# A nanobody against an EF-Tu/EF1A C-terminal domain protein

An arginine projects from a loop of the target, offering a charged tip for acidic partners and an aliphatic stem for hydrophobic ones. The target is a translation elongation factor EFTu/EF1A C-terminal domain-containing protein from Gammaproteobacteria, and the binder is a nanobody. All structures and binding changes here are computed predictions, not measurements.

Target sequence: MYSFNDNLDVIDDKPIKIIAKVSLFKTEEGGRHTPVVGAVAFRPNHNFGSAENRNFYIGQINFEKDDLVKPGEERTVEIVFLNVRGLKELLRIGTEWRIQEGPTLIAIGEVLKVET

Starting nanobody: QVQLVESGGGVVQAGGSLRLSCAASGSDLDIILMAWYRQAPGNVRRLVAAISDNGGITNYEDSVRGRFTISRDNAENTVSLQMNSLKPEDTAIYYCNVVVWDDDTGTISRSWGQGTQVTVSS

The two are predicted to dock like this:
């Protein structure tokens, strides 16, 4: 499916920052086989649509640098998104979305706060 | 600081092809997005195609889908736009754009090329 996709059209150099609850699936639920290392930049795919949607948003999940986030764990963290067309309207408190590595669903995010 | 060098523009007849190239240079660049924009006379600059650093996520403006292909060489920090079946309405200045993650500030920066003219004659 090919259509113009706003998710890569950066409209402002100032990123969008949110506070989100990120809940990793367990390995046996189909999640990661290894922990997320907090000291390593982590920019998974952010999918605000269905499992079939391939229009992903780009954002870095900022775990604490000395953290090791195991499958099945959750954290409340800052996420910094590229400020692209259409994204701001999706980021409302209580919105849940799919966090993926490629096609693999690894976590669910929930918007807790949108920072200015 | 990112430096961008664009090449490949020119004059071509309708139905022809051109390949644009843009090389990014600078030390320790974390380039998270590379894109081509274009601006026709009297119009705003608009996204043509973009490609991410991770997973190779691409997108295209509807009018170029199936005719244009964006590609990226991470070893050379180069983005290319293969433009086939060119039409007079593709006439514009084409700009390379890169988005770099700045880990020190936790923010992004965007850099633009100087632009390269593409003219498609009927």
């Amino acid at each position: 499916m090919y259509s113009f996709n706003d998710n890569l059209d950066v409209i402002d150099d100032k990123p969008i920052k949110i506070i989100a609850k990120v809940s990793l699936f367990k390995t046996e639920e189909g999640g990661r086989h290894t922990p997320v290392v907090g000291a390593v930049a982590f920019r998974p795919n952010h999918n605000f649509g269905s499992a079939e949607n391939r229009n992903f948003y780009i954002g870095q999940i900022n775990f604490e640098k000395d953290d090791l986030v195991k499958p099945g764990e959750e954290r409340t963290v800052e996420i910094v998104f590229l400020n692209v067309r259409g994204l701001k309207e999706l980021l409302r408190i209580g919105t849940e979305w799919r966090i993926q590595e490629g096609p693999t669903l690894i976590a669910i995010g929930e918007v807790l706060k949108v920072e200015t | 600081q990112v430096q961008l060098v664009e090449s490949g523009g020119g004059v071509v007849q309708a139905g022809g092809s051109l390949r644009l190239s843009c090389a990014a240079s600078g030390s320790d660049l974390d380039i998270i997005l590379m894109a081509w924009y274009r601006q026709a006379p009297g119009n705003v600059r608009r996204l043509v195609a973009a490609i991410s650093d991770n997973g190779g996520i691409t997108n295209y403006e509807d009018s170029v889908r199936g005719r244009f292909t964006i590609s990226r060489d991470n070893a050379e920090n180069t983005v290319s736009l293969q433009m086939n079946s060119l039409k007079p309405e593709d006439t514009a200045i084409y700009y390379c754009n890169v988005v770099v993650w700045d880990d020190d500030t936790g923010t992004i920066s965007r850099s633009w090329g100087q632009g390269t003219q593409v003219t498609v004659s009927s």

The arginine is R43, which forms salt bridges with the nanobody's D30 and D53. Numbering is sequential along each chain, not by an antibody scheme. Each variant adds nanobody mutations to the template, the best design so far, and is compared with it.

## 1. I32K and A50S

I32 in CDR1 rests against target R43 and L82, and A50 in CDR2 against target L8. Predicted binding is sharply reduced, and no reliable pose emerges. A positive charge beside R43 and a hydroxyl beside a leucine could each be unfavorable.

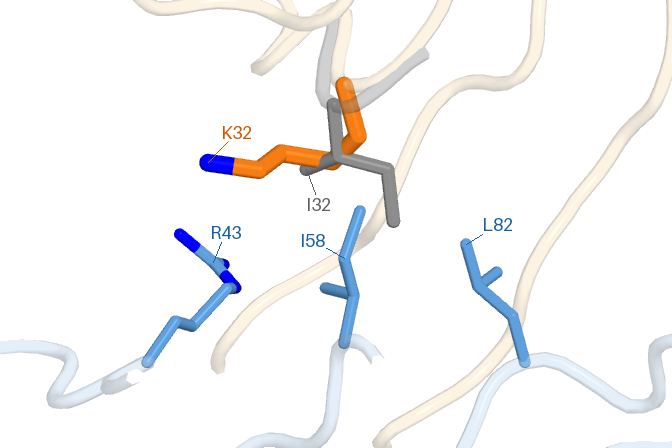
I32K near target R43, I58 and L82, with the old side chain gray, the new one orange and target residues blue. Only one of the repeated predictions is pictured each time, with dashes for its possible hydrogen bonds; only those that persist from model to model count as bonds in the text.

## 2. I32V and S52R

I32 contacts target R43 and L82, while S52 in CDR2 only grazes target I58. Predicted binding is essentially unchanged, so the template stays. V32 touches only R43, but R52 lies along target L8 and I58 and hydrogen-bonds to N45. Gains and losses may cancel.

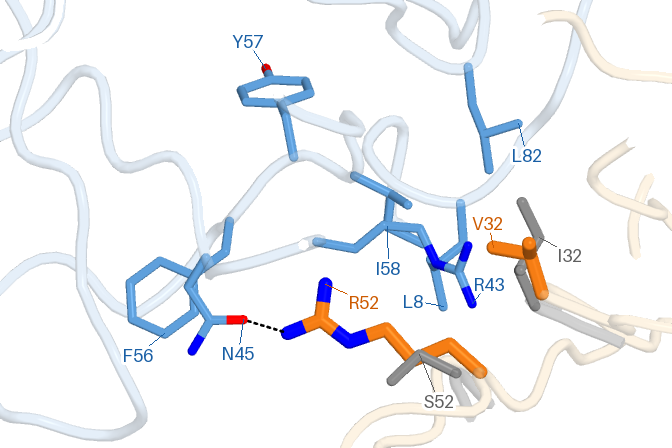
S52R and I32V with target L8, R43, N45, I58 and L82.

## 3. I32Y and R110D

Alongside the replacement of I32, this variant removes CDR3's R110, which contacts target V10, hydrogen-bonds to its backbone and pairs with D13. The combination is predicted to be strongly deleterious, with no dependable pose. Tyrosine may crowd the site, and aspartate could repel D13.

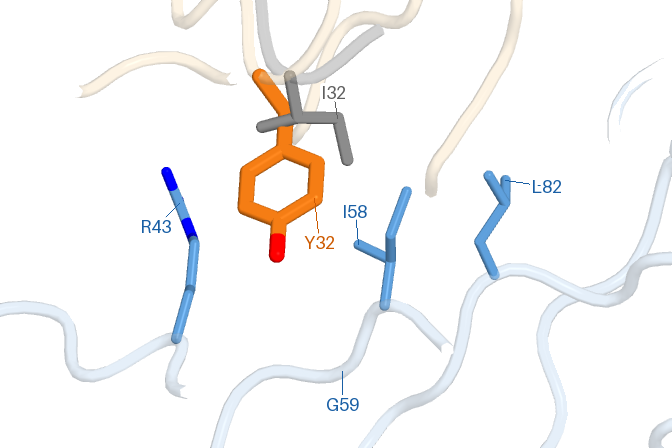
I32Y near target R43, I58, G59 and L82.

## 4. I32V and T58I

I32 lies against target R43 and L82, and T58 in CDR2 brushes target L8. Predicted binding is improved, and both mutations enter the template. V32 keeps both partners, while the new isoleucine remains marginal. Elsewhere, nanobody L47, I57 and W101 gain contacts with target L8, N45 and L82, respectively. A subtle reseating may explain the benefit, which cannot be assigned to either mutation.

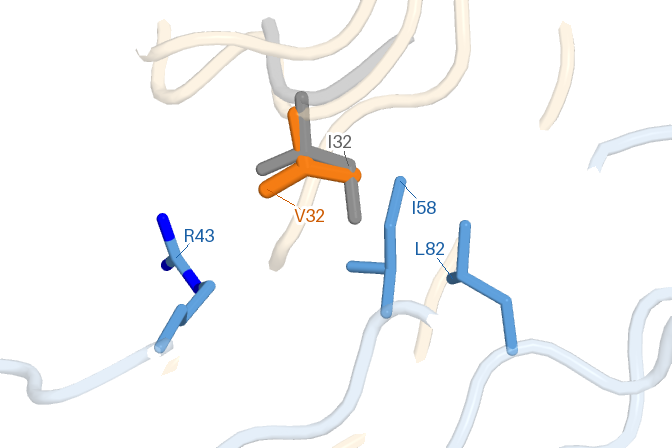
I32V beside target R43, I58 and L82.

## 5. D53E and R110N

D53 in CDR2 pairs with target R43, and R110 engages target V10 and D13. Predicted binding is reduced. E53 preserves its salt bridge, whereas N110 offers only a hydrogen bond to D13, making the lost arginine the likelier cause.

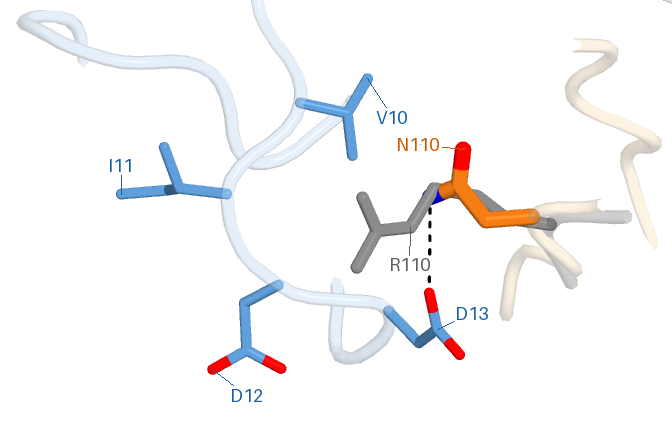
R110N beside target V10, I11, D12 and D13.

## 6. V32Y and I57P

V32 touches target R43 and L82, and I57 in CDR2 nestles among target L8, N45 and F56. This pair is predicted to be highly deleterious, and the model cannot place the nanobody with confidence. Tyrosine may again be too bulky, and proline could distort CDR2.

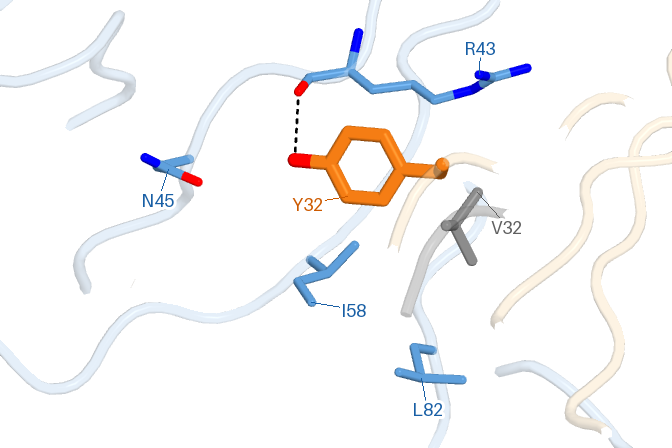
V32Y near target R43, N45, I58 and L82.

## 7. D30E and A50T

D30 in CDR1 forms a salt bridge with target R43, and A50 meets target L8. Predicted binding is greatly reduced. Both new residues keep these partners, but other contacts disappear, including nanobody L47 with L8 and nanobody N59 with target N7. The longer acid or the branched threonine may nudge the surfaces apart.

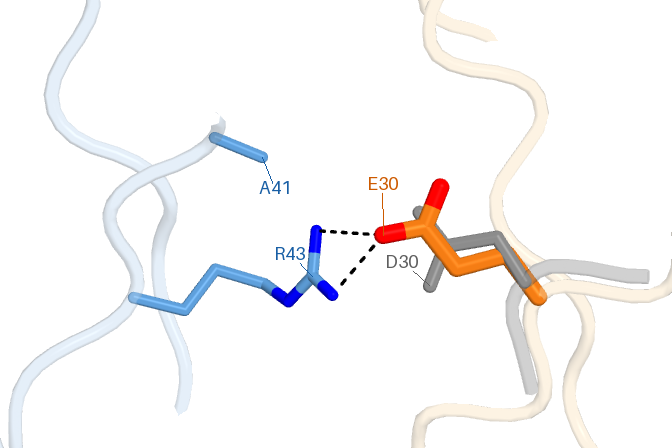
D30E beside target A41 and R43.

## 8. I58F and R110H

Nanobody I58 skims target L8, while R110 holds target V10 and D13. Predicted binding is again greatly reduced. F58 only brushes the target's N-terminus, and H110 touches I11 without a salt bridge. Nanobody V32, Y37 and A50 also lose contacts, suggesting a wider disturbance.

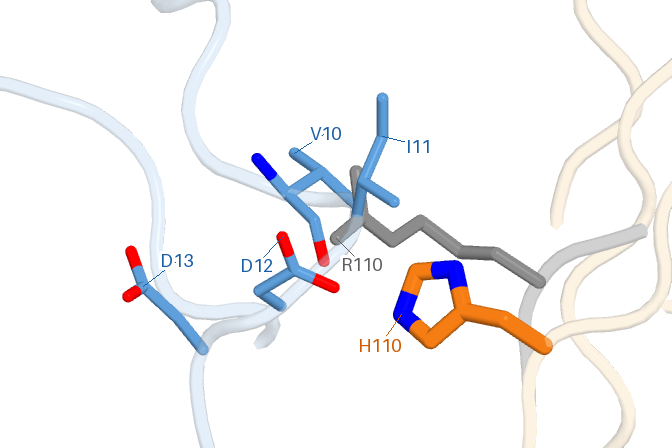
R110H beside target V10, I11, D12 and D13.

## 9. I57L and D103A

I57 contacts target L8, N45 and F56, and D103 in CDR3 hydrogen-bonds to target Q60 and pairs with K65. The variant is predicted to be deleterious. L57 keeps F56 but trades its other partners for target I58, and A103 has no lasting contact. Either altered packing or the missing charge could be responsible.

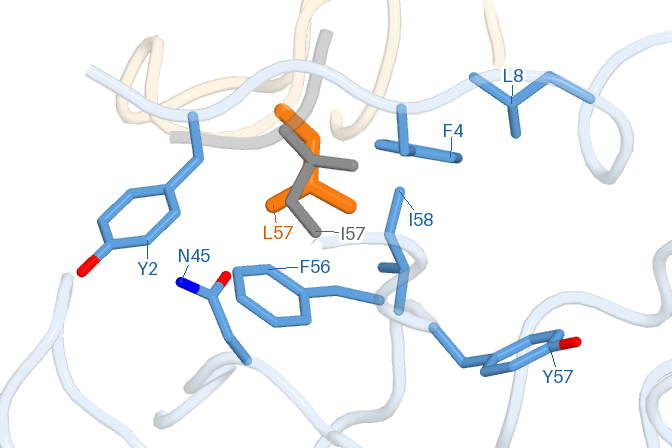
I57L among target L8, N45, F56 and I58.

## 10. D103S and D104E

D103 engages target Q60 and K65, whereas its neighbor D104 has no persistent partner. The predicted effect is about neutral, and the template is retained. Neither new residue holds a contact. The K65 salt bridge thus seems dispensable here, which points to I57L as the likelier liability in variant 9.

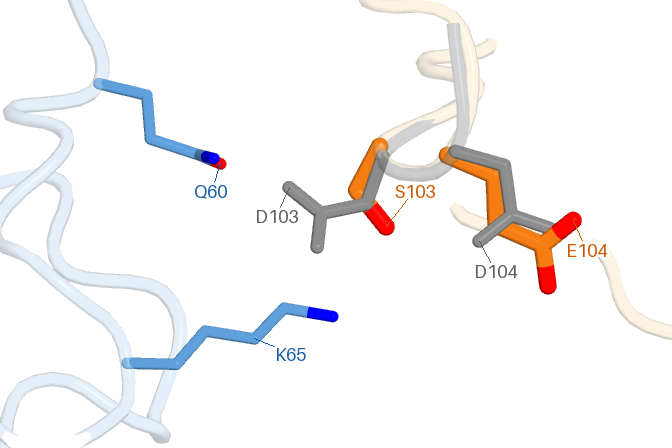
D103S and D104E near target Q60 and K65.

## 11. D53E and I108F

D53 pairs with target R43, and I108 in CDR3 touches target D13 and L82. The mutations are predicted to be beneficial, and both are carried forward. E53 keeps the salt bridge, and F108 lies against target V80, F81 and L82. The pose shifts, taking nanobody V32 and L33 off L82 and breaking nanobody Y37's hydrogen bond to target D9. Aromatic coverage of the hydrophobic patch plausibly compensates, though E53 may contribute.

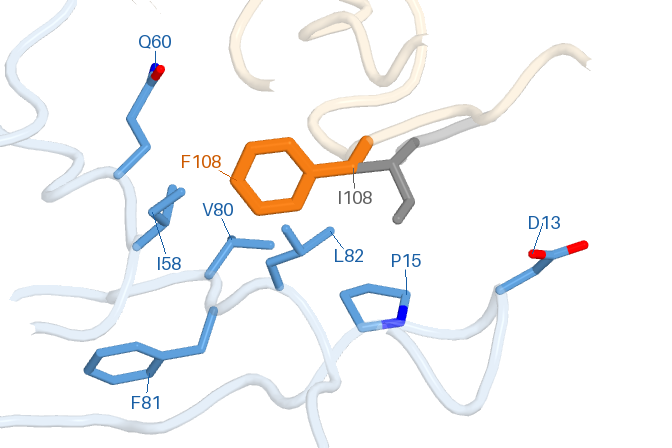
I108F with target D13, V80, F81 and L82.

## 12. V99I and F108Y

In CDR3, V99 touches target L82, and F108 covers target V80, F81 and L82. Predicted binding is improved, and this variant becomes the template. I99 now also reaches target I11. Y108 sits against target P15, V80 and L82 and hydrogen-bonds to the backbone of Q60 and V80. Extra nonpolar contact and a well-placed hydroxyl may both help.

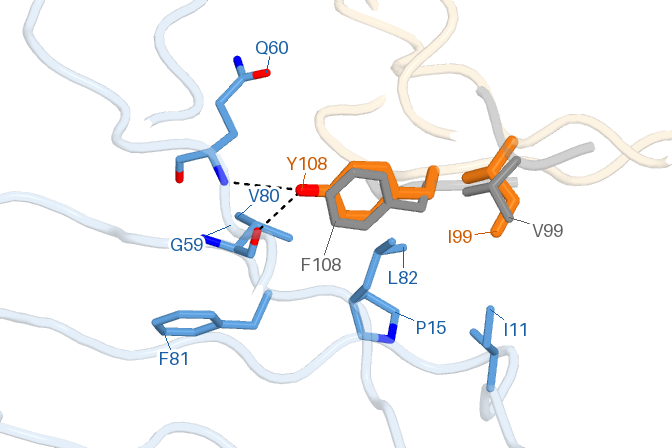
F108Y and V99I with target I11, P15, Q60, V80 and L82.

## 13. V32W and L33A

In CDR1, V32 contacts target R43, and L33 contacts target L8. A large reduction in predicted binding follows. W32 spreads across target R43, I58, Q60 and L82, but A33 loses L8, and nanobody Y108 loses its hydrogen bonds to Q60 and V80. The bulky ring may displace CDR3 while alanine leaves a gap.

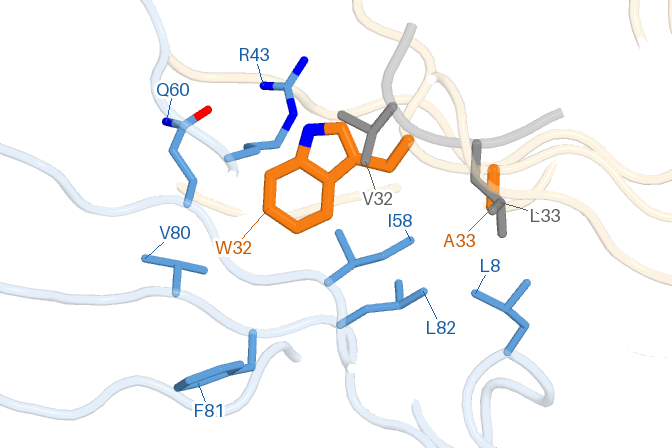
V32W and L33A with target L8, R43, I58, Q60 and L82.

## 14. E53D and T107N

E53 pairs with target R43, and T107 in CDR3 grazes target P15. The pair is predicted to be deleterious. D53 still forms the salt bridge, and N107 meets P15 more fully, so the contacts do not explain the decline.

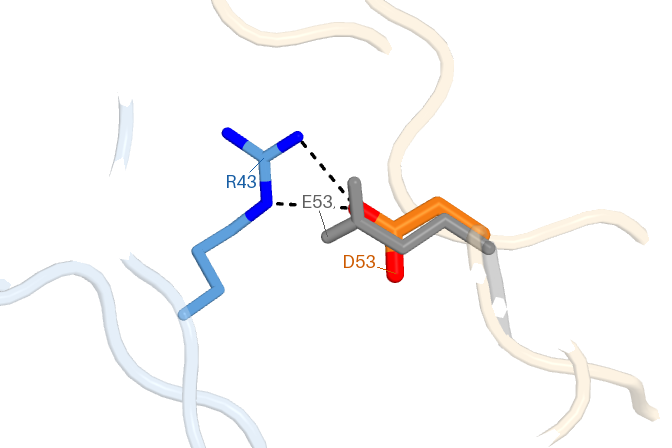
E53D beside target R43.

## 15. D30W and I58V

D30 pairs with target R43, while nanobody I58 now touches target M1 and shares backbone hydrogen bonds with S3 and N5. Predicted binding is severely reduced. W30 lies against target A41 and R43 but cannot form a salt bridge. V58 keeps the backbone bonds and loses M1. Leaving R43 less well compensated is a plausible cause, though not an isolated one.

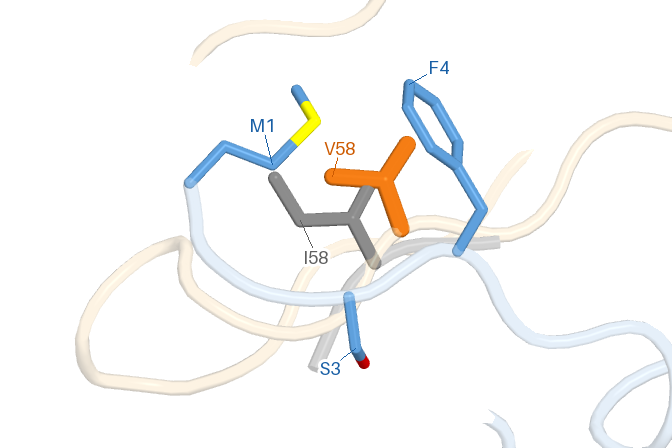
I58V beside target M1, S3 and F4.

## 16. D30E and T107R

D30 is salt-bridged to target R43, and T107 lies at the edge of target P15. The variant is predicted to be strongly deleterious. E30 keeps the bridge, and R107 hovers near target K14 and P15. Repulsion from K14 is possible, but D30E also features in variant 7, so the acid's length may matter.

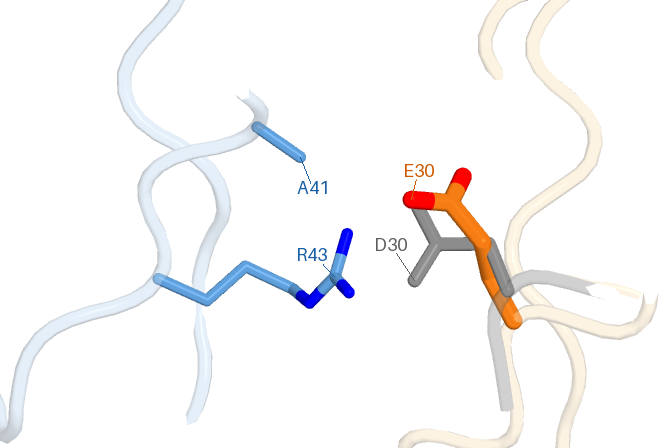
D30E near target A41 and R43.

## 17. V32I and R110P

V32 contacts target R43, and R110 by now only brushes target I11. Predicted binding is reduced. I32 keeps R43 and P110 grazes target D13, so the contacts reveal little. Proline may strain the base of CDR3.

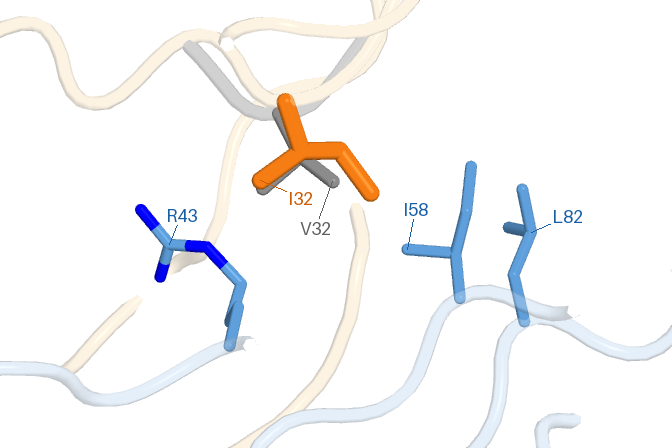
V32I beside target R43, I58 and L82.

## What the target asks of a binder

The best design is variant 12, which carries I32V, D53E, T58I, V99I and I108Y. Its predicted binding is greatly improved over the start, and its interface is confidently modelled.

Final nanobody: QVQLVESGGGVVQAGGSLRLSCAASGSDLDIVLMAWYRQAPGNVRRLVAAISENGGIINYEDSVRGRFTISRDNAENTVSLQMNSLKPEDTAIYYCNVIVWDDDTGTYSRSWGQGTQVTVSS

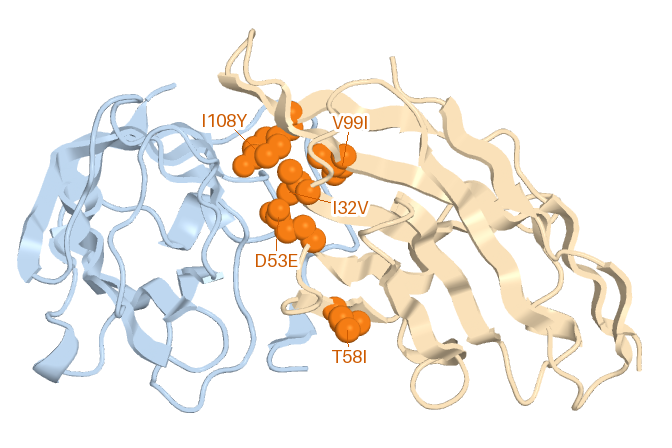
The final complex, with the target pale blue, the nanobody pale orange and side chains that differ from the start as orange spheres.

Because mutations come in pairs, individual preferences remain inferences. Around target R43, the predictions favor aspartate at nanobody position 30, glutamate at 53 and a compact valine at 32. Over the target's hydrophobic patch at V80 and L82, they favor nanobody I99, W101 and an aromatic residue at 108, especially a tyrosine that can also bond to the target backbone.

Target L8 is enclosed by nanobody L33, L47 and the small A50. Nearby, the predictions favor isoleucine at nanobody position 57, against target F56, and at 58, where the CDR2 backbone pairs with the target's N-terminal strand.

The predictions argue against lysine or large aromatics at position 32, larger or polar residues at 50, proline at 57, and replacing D30 or R110. Extra contacts and preserved salt bridges are not enough on their own: the favored side chains appear to fit without unsettling their neighbors.